The target was an (S)-ureidoglycine aminohydrolase cupin domain-containing protein.

Target sequence: MIAFPDIISSSIAAEDWEPFEVGEVHMLRDDGDGKLSAGFWRATPEQAQGSTKVPCHQNEIVYIIHGHLTVETSGGEIHELKAGSCASFLKGSVNTWTVNEPTLEFFVYS

Starting nanobody, numbered sequentially along the chain: QVQLQESGGGLVQAGGSLRLSCAVSGSISSNTTLGWYRQAPGKQREFVASISSGGTPYYRDSVKGRFTISRDNAKNTVYLQMNSLKPEDTAVYYCNAREVYEGSLKSGIRYWGQGTQVTVSS

Predicted starting complex, target first:
């Protein structure tokens, strides 16, 4: 049986990135218990190829370490997220994401 | 509930080969990425390889050219062929399943197996 440590640490200098549907991820906490997962996600505009509709299947908080994302809500609100920006997404929302430049974020699902 | 069961681990001399298998059971979507992670003693778990439902593989740099991931969708099974094994490949290898949701940039919940030991002696 896999054992999950009480404390786990990592950084943006980590070398083990795995591909996702867009870009790559380096997971920090990913125990599969449905309660908490977190990691780093990175993507370039070339990988994202324009804008993408993203349904939120879990509550999510993101922090932008560097780069630039545009997030448009289904109601037409535009949020520009750059280095230092945070955003919170409620489960069930559907938003359109655009990766404007090479972007790195830390995210938490809950 | 989704369950993953690894097999095929063991003891092998450096330069040798092993093939790991992981059978996935339970209710899981057809759009699932399967993969392998490993954890050596005293180290954190690290990504090794993954393969999309469409069969596109990805590998960490240190195993490219030596390891090959494949899947059999009819059997719901993922395989890791490990060639040219080195002592640094010694670890517990964990199977992972990640459901992919339509339109998602990032995945949701992942499922983990119990692990299979791979030991490469010099």
């Amino acid at each position: 049986m896999i054992a999950f440590p009480d404390i786990i640490s990592s950084s943006i200098a980590a070398e083990d990135w795995e591909p996702f549907e867009v870009g790559e991820v380096h997971m920090l906490r990913d125990d599969g218990d449905g309660k908490l997962s977190a990691g780093f996600w990175r993507a370039t505009p070339e990988q994202a190829q324009g804008s993408t509709k993203v349904p939120c299947h879990q509550n999510e908080i993101v922090y932008i370490i560097h780069g630039h994302l545009t997030v448009e809500t289904s109601g037409g609100e535009i949020h520009e997220l750059k280095a230092g920006s945070c955003a919170s997404f409620l489960k069930g929302s559907v938003n359109t994401w655009t990766v404007n430049e090479p972007t790195l974020e830390f995210f938490v699902y809950s | 509930q989704v369950q993953l069961q690894e097999s095929g681990g063991g003891l092998v001399q450096a330069g040798g080969s092993l093939r790991l298998s992981c059978a996935v059971s339970g209710s899981i979507s057809s759009n699932t990425t399967l993969g392998w992670y490993r954890q050596a003693p005293g180290k954190q778990r690290e990504f090794v390889a993954s393969i999309s439902s469409g069969g596109t593989p990805y590998y960490r740099d240190s195993v490219k050219g030596r390891f090959t991931i494949s899947r059999d969708n009819a059997k719901n099974t993922v395989y890791l062929q490990m060639n040219s094994l080195k002592p640094e490949d010694t670890a517990v290898y964990y199977c992972n399943a990640r459901e992919v949701y339509e339109g998602s940039l990032k995945s949701g919940i992942r499922y983990w197996g119990q692990g299979t030991q791979v030991t490469v002696s010099s």

All structures and binding effects described here were predicted by computation, and none was measured.

The first candidate, L105F in the binder's CDR3, was predicted to boost binding. Leu105 sat among the target's Val22, Trp41, Thr52, Val54 and Trp97, and phenylalanine kept those same neighbours. The larger, flat ring probably filled this mostly hydrophobic, tryptophan-lined pocket more completely. The candidate became the running best.

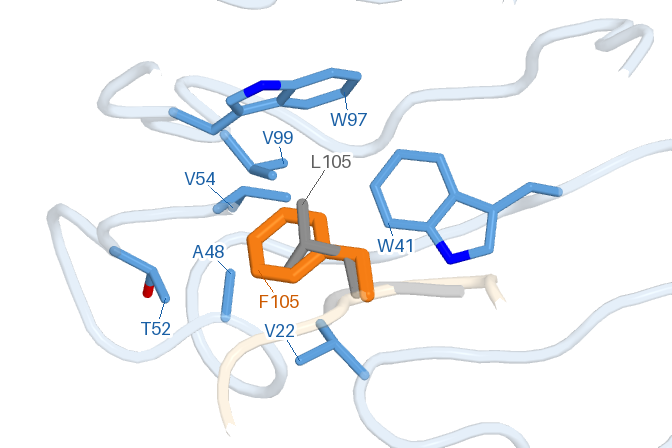
L105F among target Val22, Trp41, Thr52, Val54 and Trp97, with the old side chain in gray, the new one in orange and target residues in blue. The close-ups each come from a single predicted structure, whose polar contacts are dashed; some don't hold up in repeat predictions, and the text doesn't count them.

E102M, also in CDR3, underperformed the running best in silico and was dropped. Glu102 only grazed the target's Pro55, and methionine made similarly faint contact with Pro55 and Glu21. Binder Lys106 gained a contact with target Glu105. These shifts did not explain the decline, although a hydrophobic side chain with little to bury may be a poor trade for a charged one.

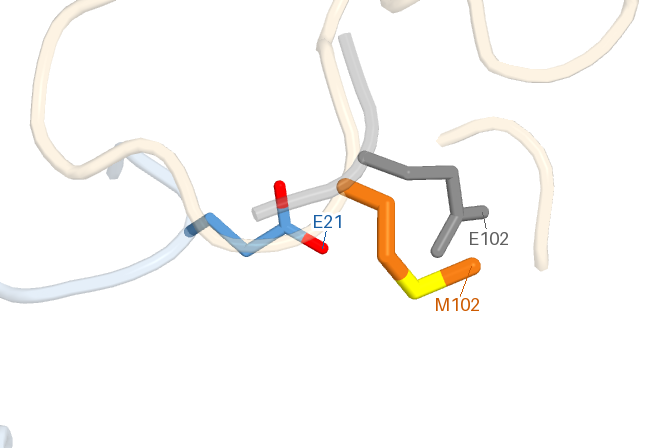
E102M beside target Glu21.

Replacing a CDR2 serine, S52N, left predicted binding about the same. Neither serine nor asparagine held a steady contact with the target, so the new amide had no evident partner. Ser52 stayed.

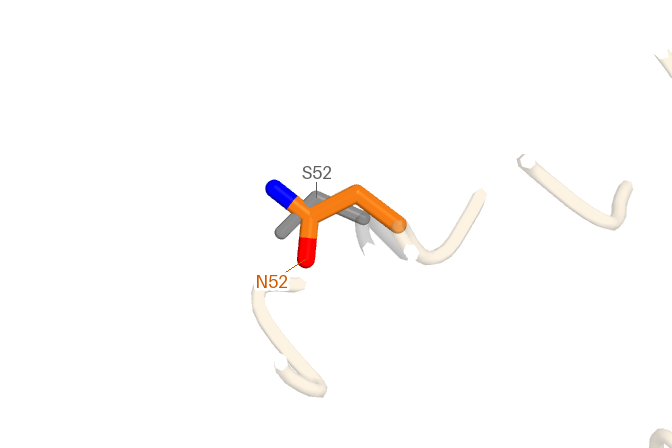
S52N, with no target residue close enough to be drawn.

The CDR3 candidate Y101N performed on a par with the running best in silico and was not kept. Tyr101 rested against the target's His57, as did the smaller asparagine, which suggested that this contact did not require an aromatic ring.

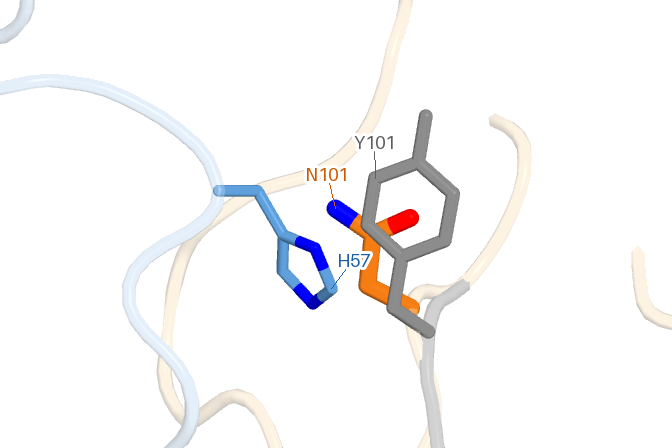
Y101N next to target His57.

S104L, further along CDR3, made little difference to predicted binding. Ser104 had brushed the target's Glu21, Val54, Pro55 and His57, whereas leucine lay against target Val22 and formed a backbone-to-backbone hydrogen bond with it. Meanwhile, Trp112 in the binder's framework lost its contact with target Phe4. The gain and the loss may have offset each other, and the replacement was set aside.

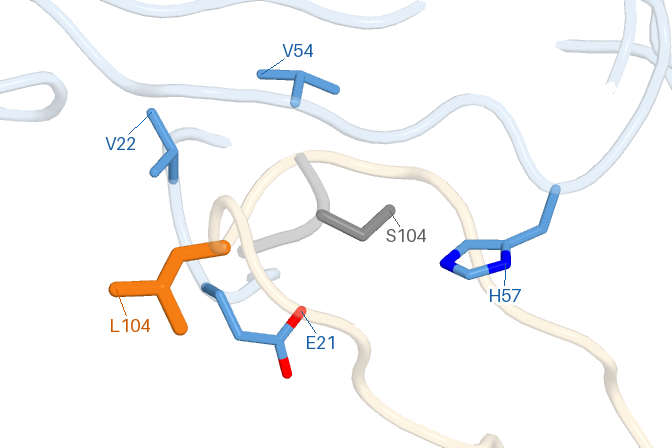
S104L with target Glu21, Val22, Val54 and His57.

With S107F in CDR3, the design roughly matched the running best in silico. Ser107 touched the target's Tyr109. The new ring also reached target Phe20, Val25 and Phe107, and the residue's backbone hydrogen-bonded to Tyr109. Binder Arg98 gained a salt bridge with target Glu18 as well. The broader contact brought no predicted benefit, for no evident reason, and the replacement was not carried forward.

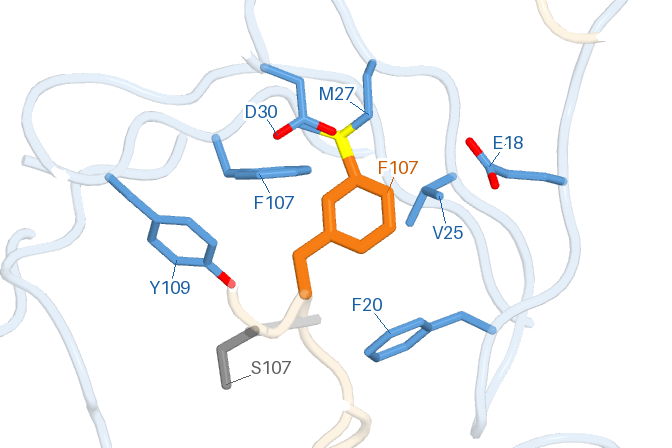
S107F near target Phe20, Val25, Phe107 and Tyr109.

Y58F/R110Q, spanning CDR2 and CDR3, was predicted to diminish binding. Binder residue 58 stayed against the target's Pro19 without its hydroxyl. Arg110, however, had formed salt bridges with target Glu18 and Asp30, and neutral glutamine offered only a hydrogen bond to Asp30. Elsewhere, binder Arg98 picked up a salt bridge with Asp30, and the backbone of binder Phe47 lost its hydrogen bond to target Asp16. Either replacement could have caused the decline, and neither was kept.

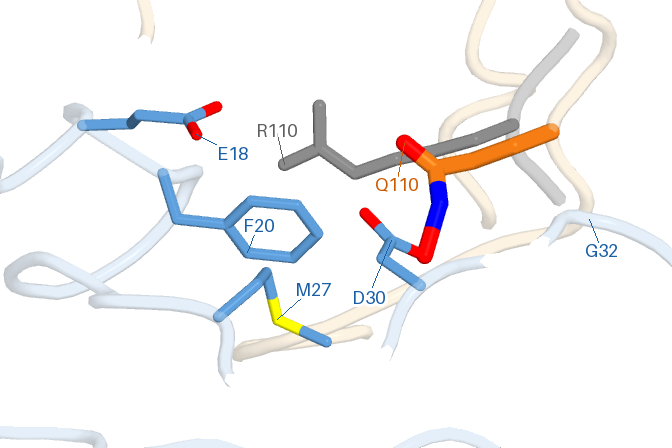
R110Q with target Glu18, Phe20, Met27, Asp30 and Gly32.

Y58L on its own underperformed in silico. Leucine still met the target's Pro19, and binder Arg98 gained a salt bridge with target Glu18, so no lost partner accounted for the result. Aromatic rings often stack well against proline, and a branched aliphatic side chain may have fitted it less closely. The running best retained Tyr58.

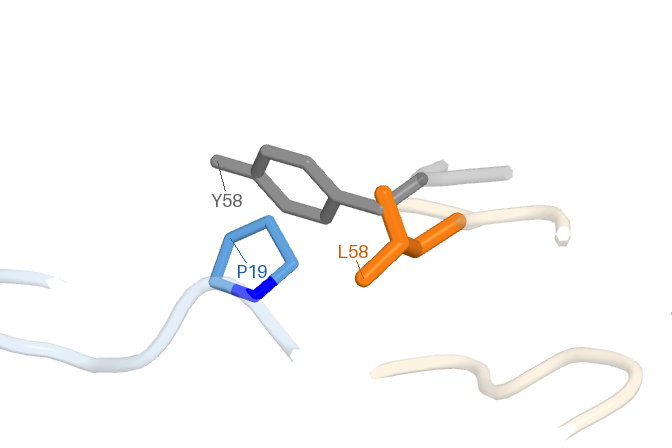
Y58L against target Pro19.

The CDR3 replacement K106M was predicted to diminish binding and was discarded. Lys106 lay along the target's Phe20, Trp41 and Phe107, formed salt bridges with its Glu60 and Glu105, and made a backbone hydrogen bond to its Tyr109. Methionine touched Phe107 and Tyr109 but made none of those polar interactions, and a new contact between binder Phe47 and target Pro19 did not compensate. The site appeared to suit both parts of lysine, a hydrocarbon stem for the aromatic walls and a positive tip for the glutamates.

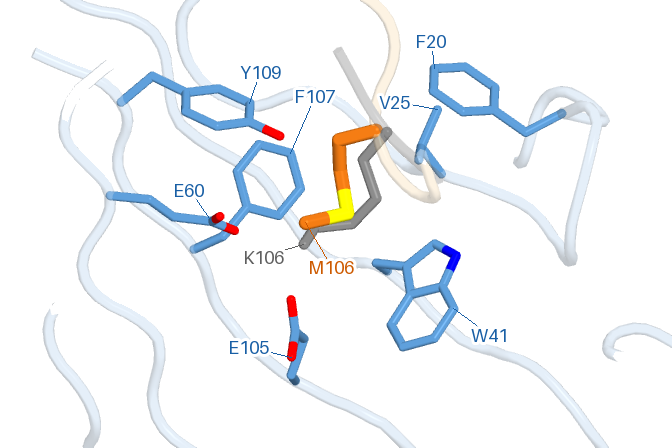
K106M among target Phe20, Trp41, Glu60, Glu105, Phe107 and Tyr109.

Y101Q/K106G underperformed the running best in silico. Gln101 stayed against the target's His57 and added a hydrogen bond to it. Gly106, having no side chain, gave up the salt bridges and only skimmed target Phe20, Phe107 and Tyr109. Given the earlier single replacements at these positions, losing lysine was the likelier cause, though the pair did not isolate it. Both were dropped.

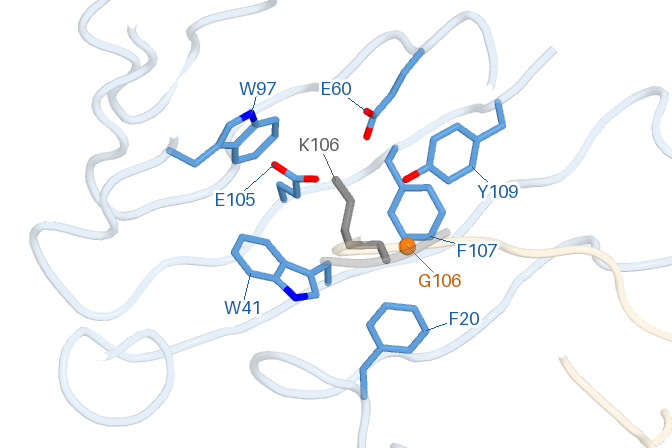
K106G with target Phe20, Trp41, Glu60, Glu105, Phe107 and Tyr109.

Under S50G in CDR2, predicted binding was essentially unchanged. Ser50 had only a glancing contact with the target's Pro19, and glycine had no steady one. The backbone of binder Glu102 gained a hydrogen bond to target His57, while binder Lys106 lost contact with target Phe107. The serine seemed to contribute little, and the running best stayed as it was.

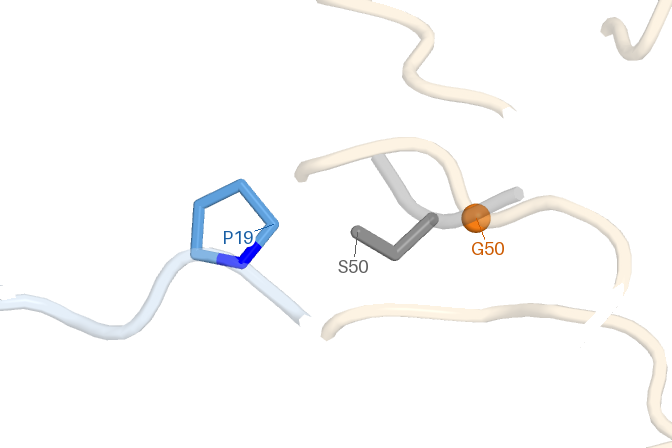
S50G near target Pro19.

The CDR3 pair Y101T/F105M was predicted to diminish binding and was not adopted. Threonine preserved the contact with the target's His57. Methionine met the same pocket residues as Phe105 and added a backbone-to-backbone hydrogen bond with target Val22. As with leucine, a flexible chain may have filled the pocket less well than a rigid ring, but a cost from Thr101 could not be excluded.

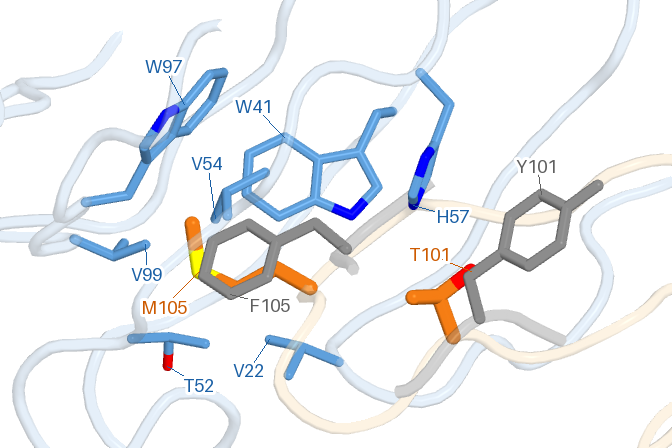
Y101T/F105M with target Val22, Trp41, Thr52, Val54, His57 and Trp97.

S107D outperformed the running best in silico. Aspartate kept serine's contact with the target's Tyr109 and also lay against target Gln58, hydrogen-bonding to both its side chain and its backbone. In addition, binder Arg98 gained a salt bridge with target Glu18, and binder Lys106 a hydrogen bond to Tyr109. Since phenylalanine here had made no difference, the benefit plausibly came from polar bonds to this target loop rather than from added bulk. S107D joined L105F in the new running best.

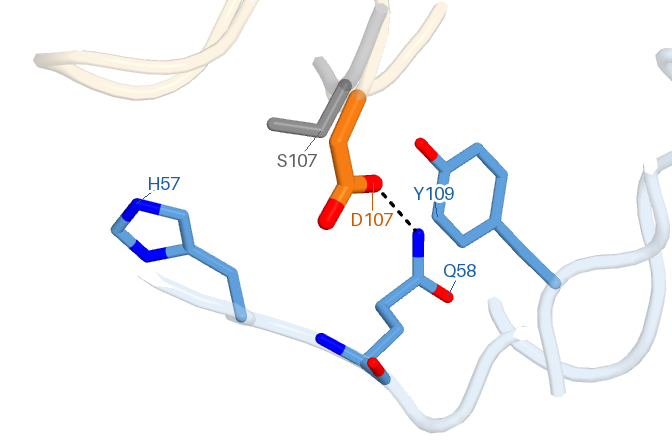
S107D beside target His57, Gln58 and Tyr109.

R98Y/S104G, both in CDR3, was predicted to boost binding. Arg98 had touched the target's Phe20, paired with its Glu18 and hydrogen-bonded to the backbone of its Pro19. Tyrosine kept only the Phe20 contact, perhaps improving it through a ring-to-ring fit. Gly104, like serine, hardly met the target but may have let the loop settle differently. Binder Asp107 shifted to lean on target His57 instead of Gln58, binder Ile109 reached target Gly32, and binder Phe105 lost contact with target Thr52 and Trp97. The credit could not be divided between the replacements, and both entered the running best.

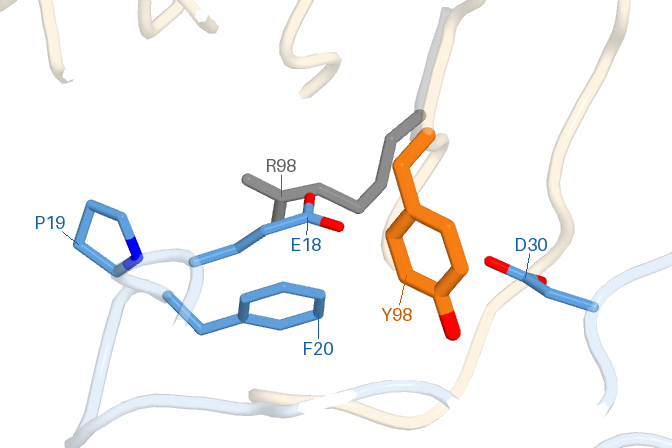
R98Y with target Glu18, Pro19, Phe20 and Asp30.

G104M/R110V underperformed by a wide margin in silico and was rejected. The binder could not be placed reliably on the target, so there were no new contacts to interpret. Valine could not have kept Arg110's salt bridges with target Glu18 and Asp30, and methionine may have restricted a loop shape that glycine allowed, but both explanations remained conjecture.

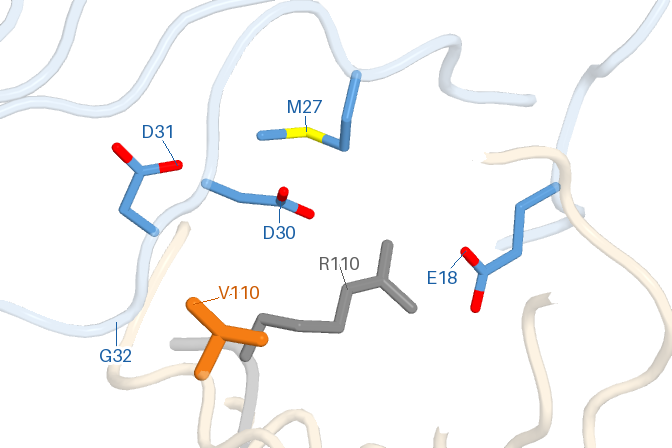
R110V with target Glu18, Met27, Asp30, Asp31 and Gly32.

Y98M was predicted to diminish binding sharply. Methionine still touched the target's Phe20. Binder Phe105 regained target Thr52 and Trp97, while binder Lys106 no longer lay against target Tyr109 and binder Ile109 left target Gly32. Methionine offered neither tyrosine's ring nor the polar bonds of the original arginine, and the result suggested that the ring both fitted Phe20 and helped position CDR3. Tyr98 was retained.

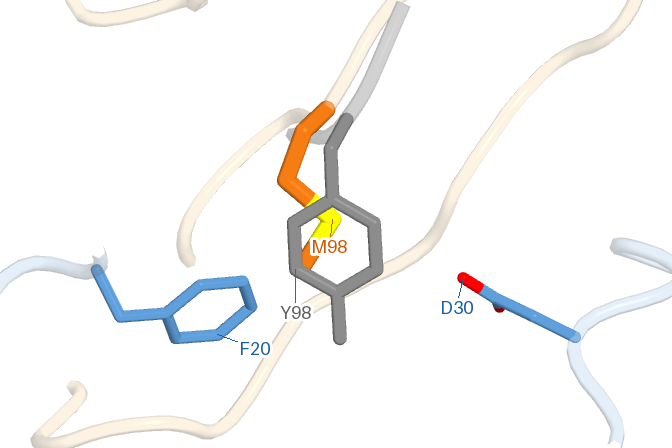
Y98M near target Phe20 and Asp30.

In silico, Y98Q/D107F heavily underperformed the running best. Gln98 remained against the target's Phe20. The binder's new Phe107 contacted target Phe20, Met27, Phe107 and Tyr109, but exchanged aspartate's hydrogen bonds to His57 and Gln58 for a backbone bond to Gln58. Binder Phe47, Val100 and Gly104 gained interactions with target Pro19, Glu21 and Val22, respectively, while binder Tyr101, Glu102 and Lys106 lost theirs with target Gln58, His57 and Phe20. CDR3 may have drifted from the target's His57–Gln58 loop, although Y98M had shown that losing the tyrosine alone could be very costly. Neither replacement was kept.

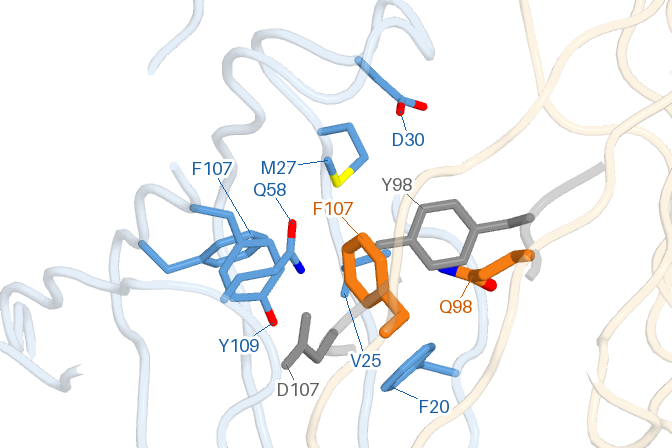
Y98Q/D107F among target Phe20, Met27, Gln58, Phe107 and Tyr109.

R110S had no appreciable effect on predicted binding. Serine traded the salt bridges with the target's Glu18 and Asp30 for a hydrogen bond to Asp30. Binder Tyr58 gained contacts with target Trp17 and Glu18, including a hydrogen bond to the Trp17 backbone, which may have compensated. A positive charge at 110 thus seemed dispensable here, so its loss alone was a doubtful explanation for the earlier pairs containing R110Q or R110V. Arg110 stayed.

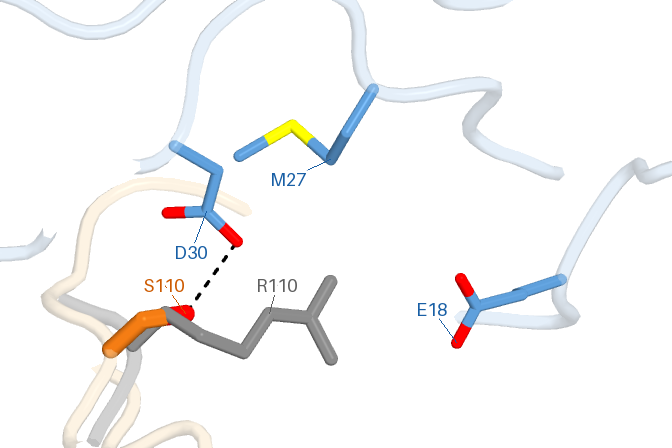
R110S with target Glu18, Met27 and Asp30.

The best design overall carried R98Y/S104G/L105F/S107D, all in CDR3. It far outperformed the starting nanobody in silico, and its interface was predicted with confidence.

Final sequence: QVQLQESGGGLVQAGGSLRLSCAVSGSISSNTTLGWYRQAPGKQREFVASISSGGTPYYRDSVKGRFTISRDNAKNTVYLQMNSLKPEDTAVYYCNAYEVYEGGFKDGIRYWGQGTQVTVSS

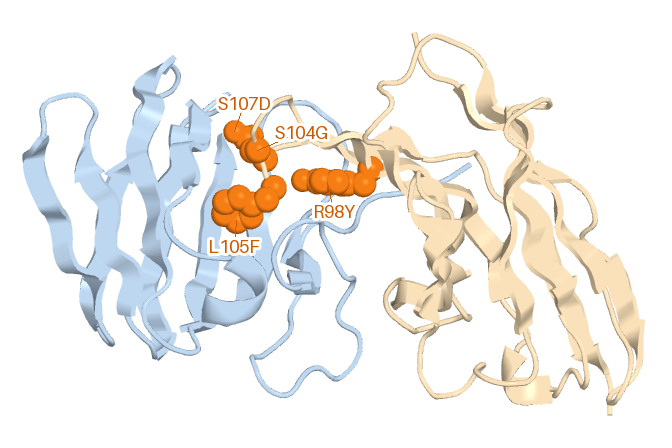
The whole final complex, with the target in pale blue, the binder in pale orange and R98Y/S104G/L105F/S107D as orange spheres.

Against this target, the predictions favored a CDR3 that combined aromatic rings with well-placed charges. They preferred tyrosine at binder position 98 against target Phe20, and phenylalanine at 105 in the pocket around target Val22, Trp41 and Val54. They also favored lysine at 106, reaching past aromatic residues to target Glu60 and Glu105, and aspartate at 107, hydrogen-bonding to the target's His57–Gln58 loop. Glycine at 104 belonged to the best design but was never tested alone.

Outside CDR3, tyrosine at binder position 58 was favored over leucine against target Pro19. The modelled interface also drew on framework residues that were never varied, including Tyr37 and Phe47 at target Glu18, and Gln44, Arg45, Tyr94 and Trp112 along the target's N-terminal stretch. Binder positions 50, 52, 101 and 110 each tolerated a small or polar replacement without gain. The predictions argued against removing Lys106, putting methionine at 102, combining methionine at 104 with valine at 110, or exchanging the rings at 58, 98 and probably 105 for flexible nonpolar side chains, even ones that touched the same target residues.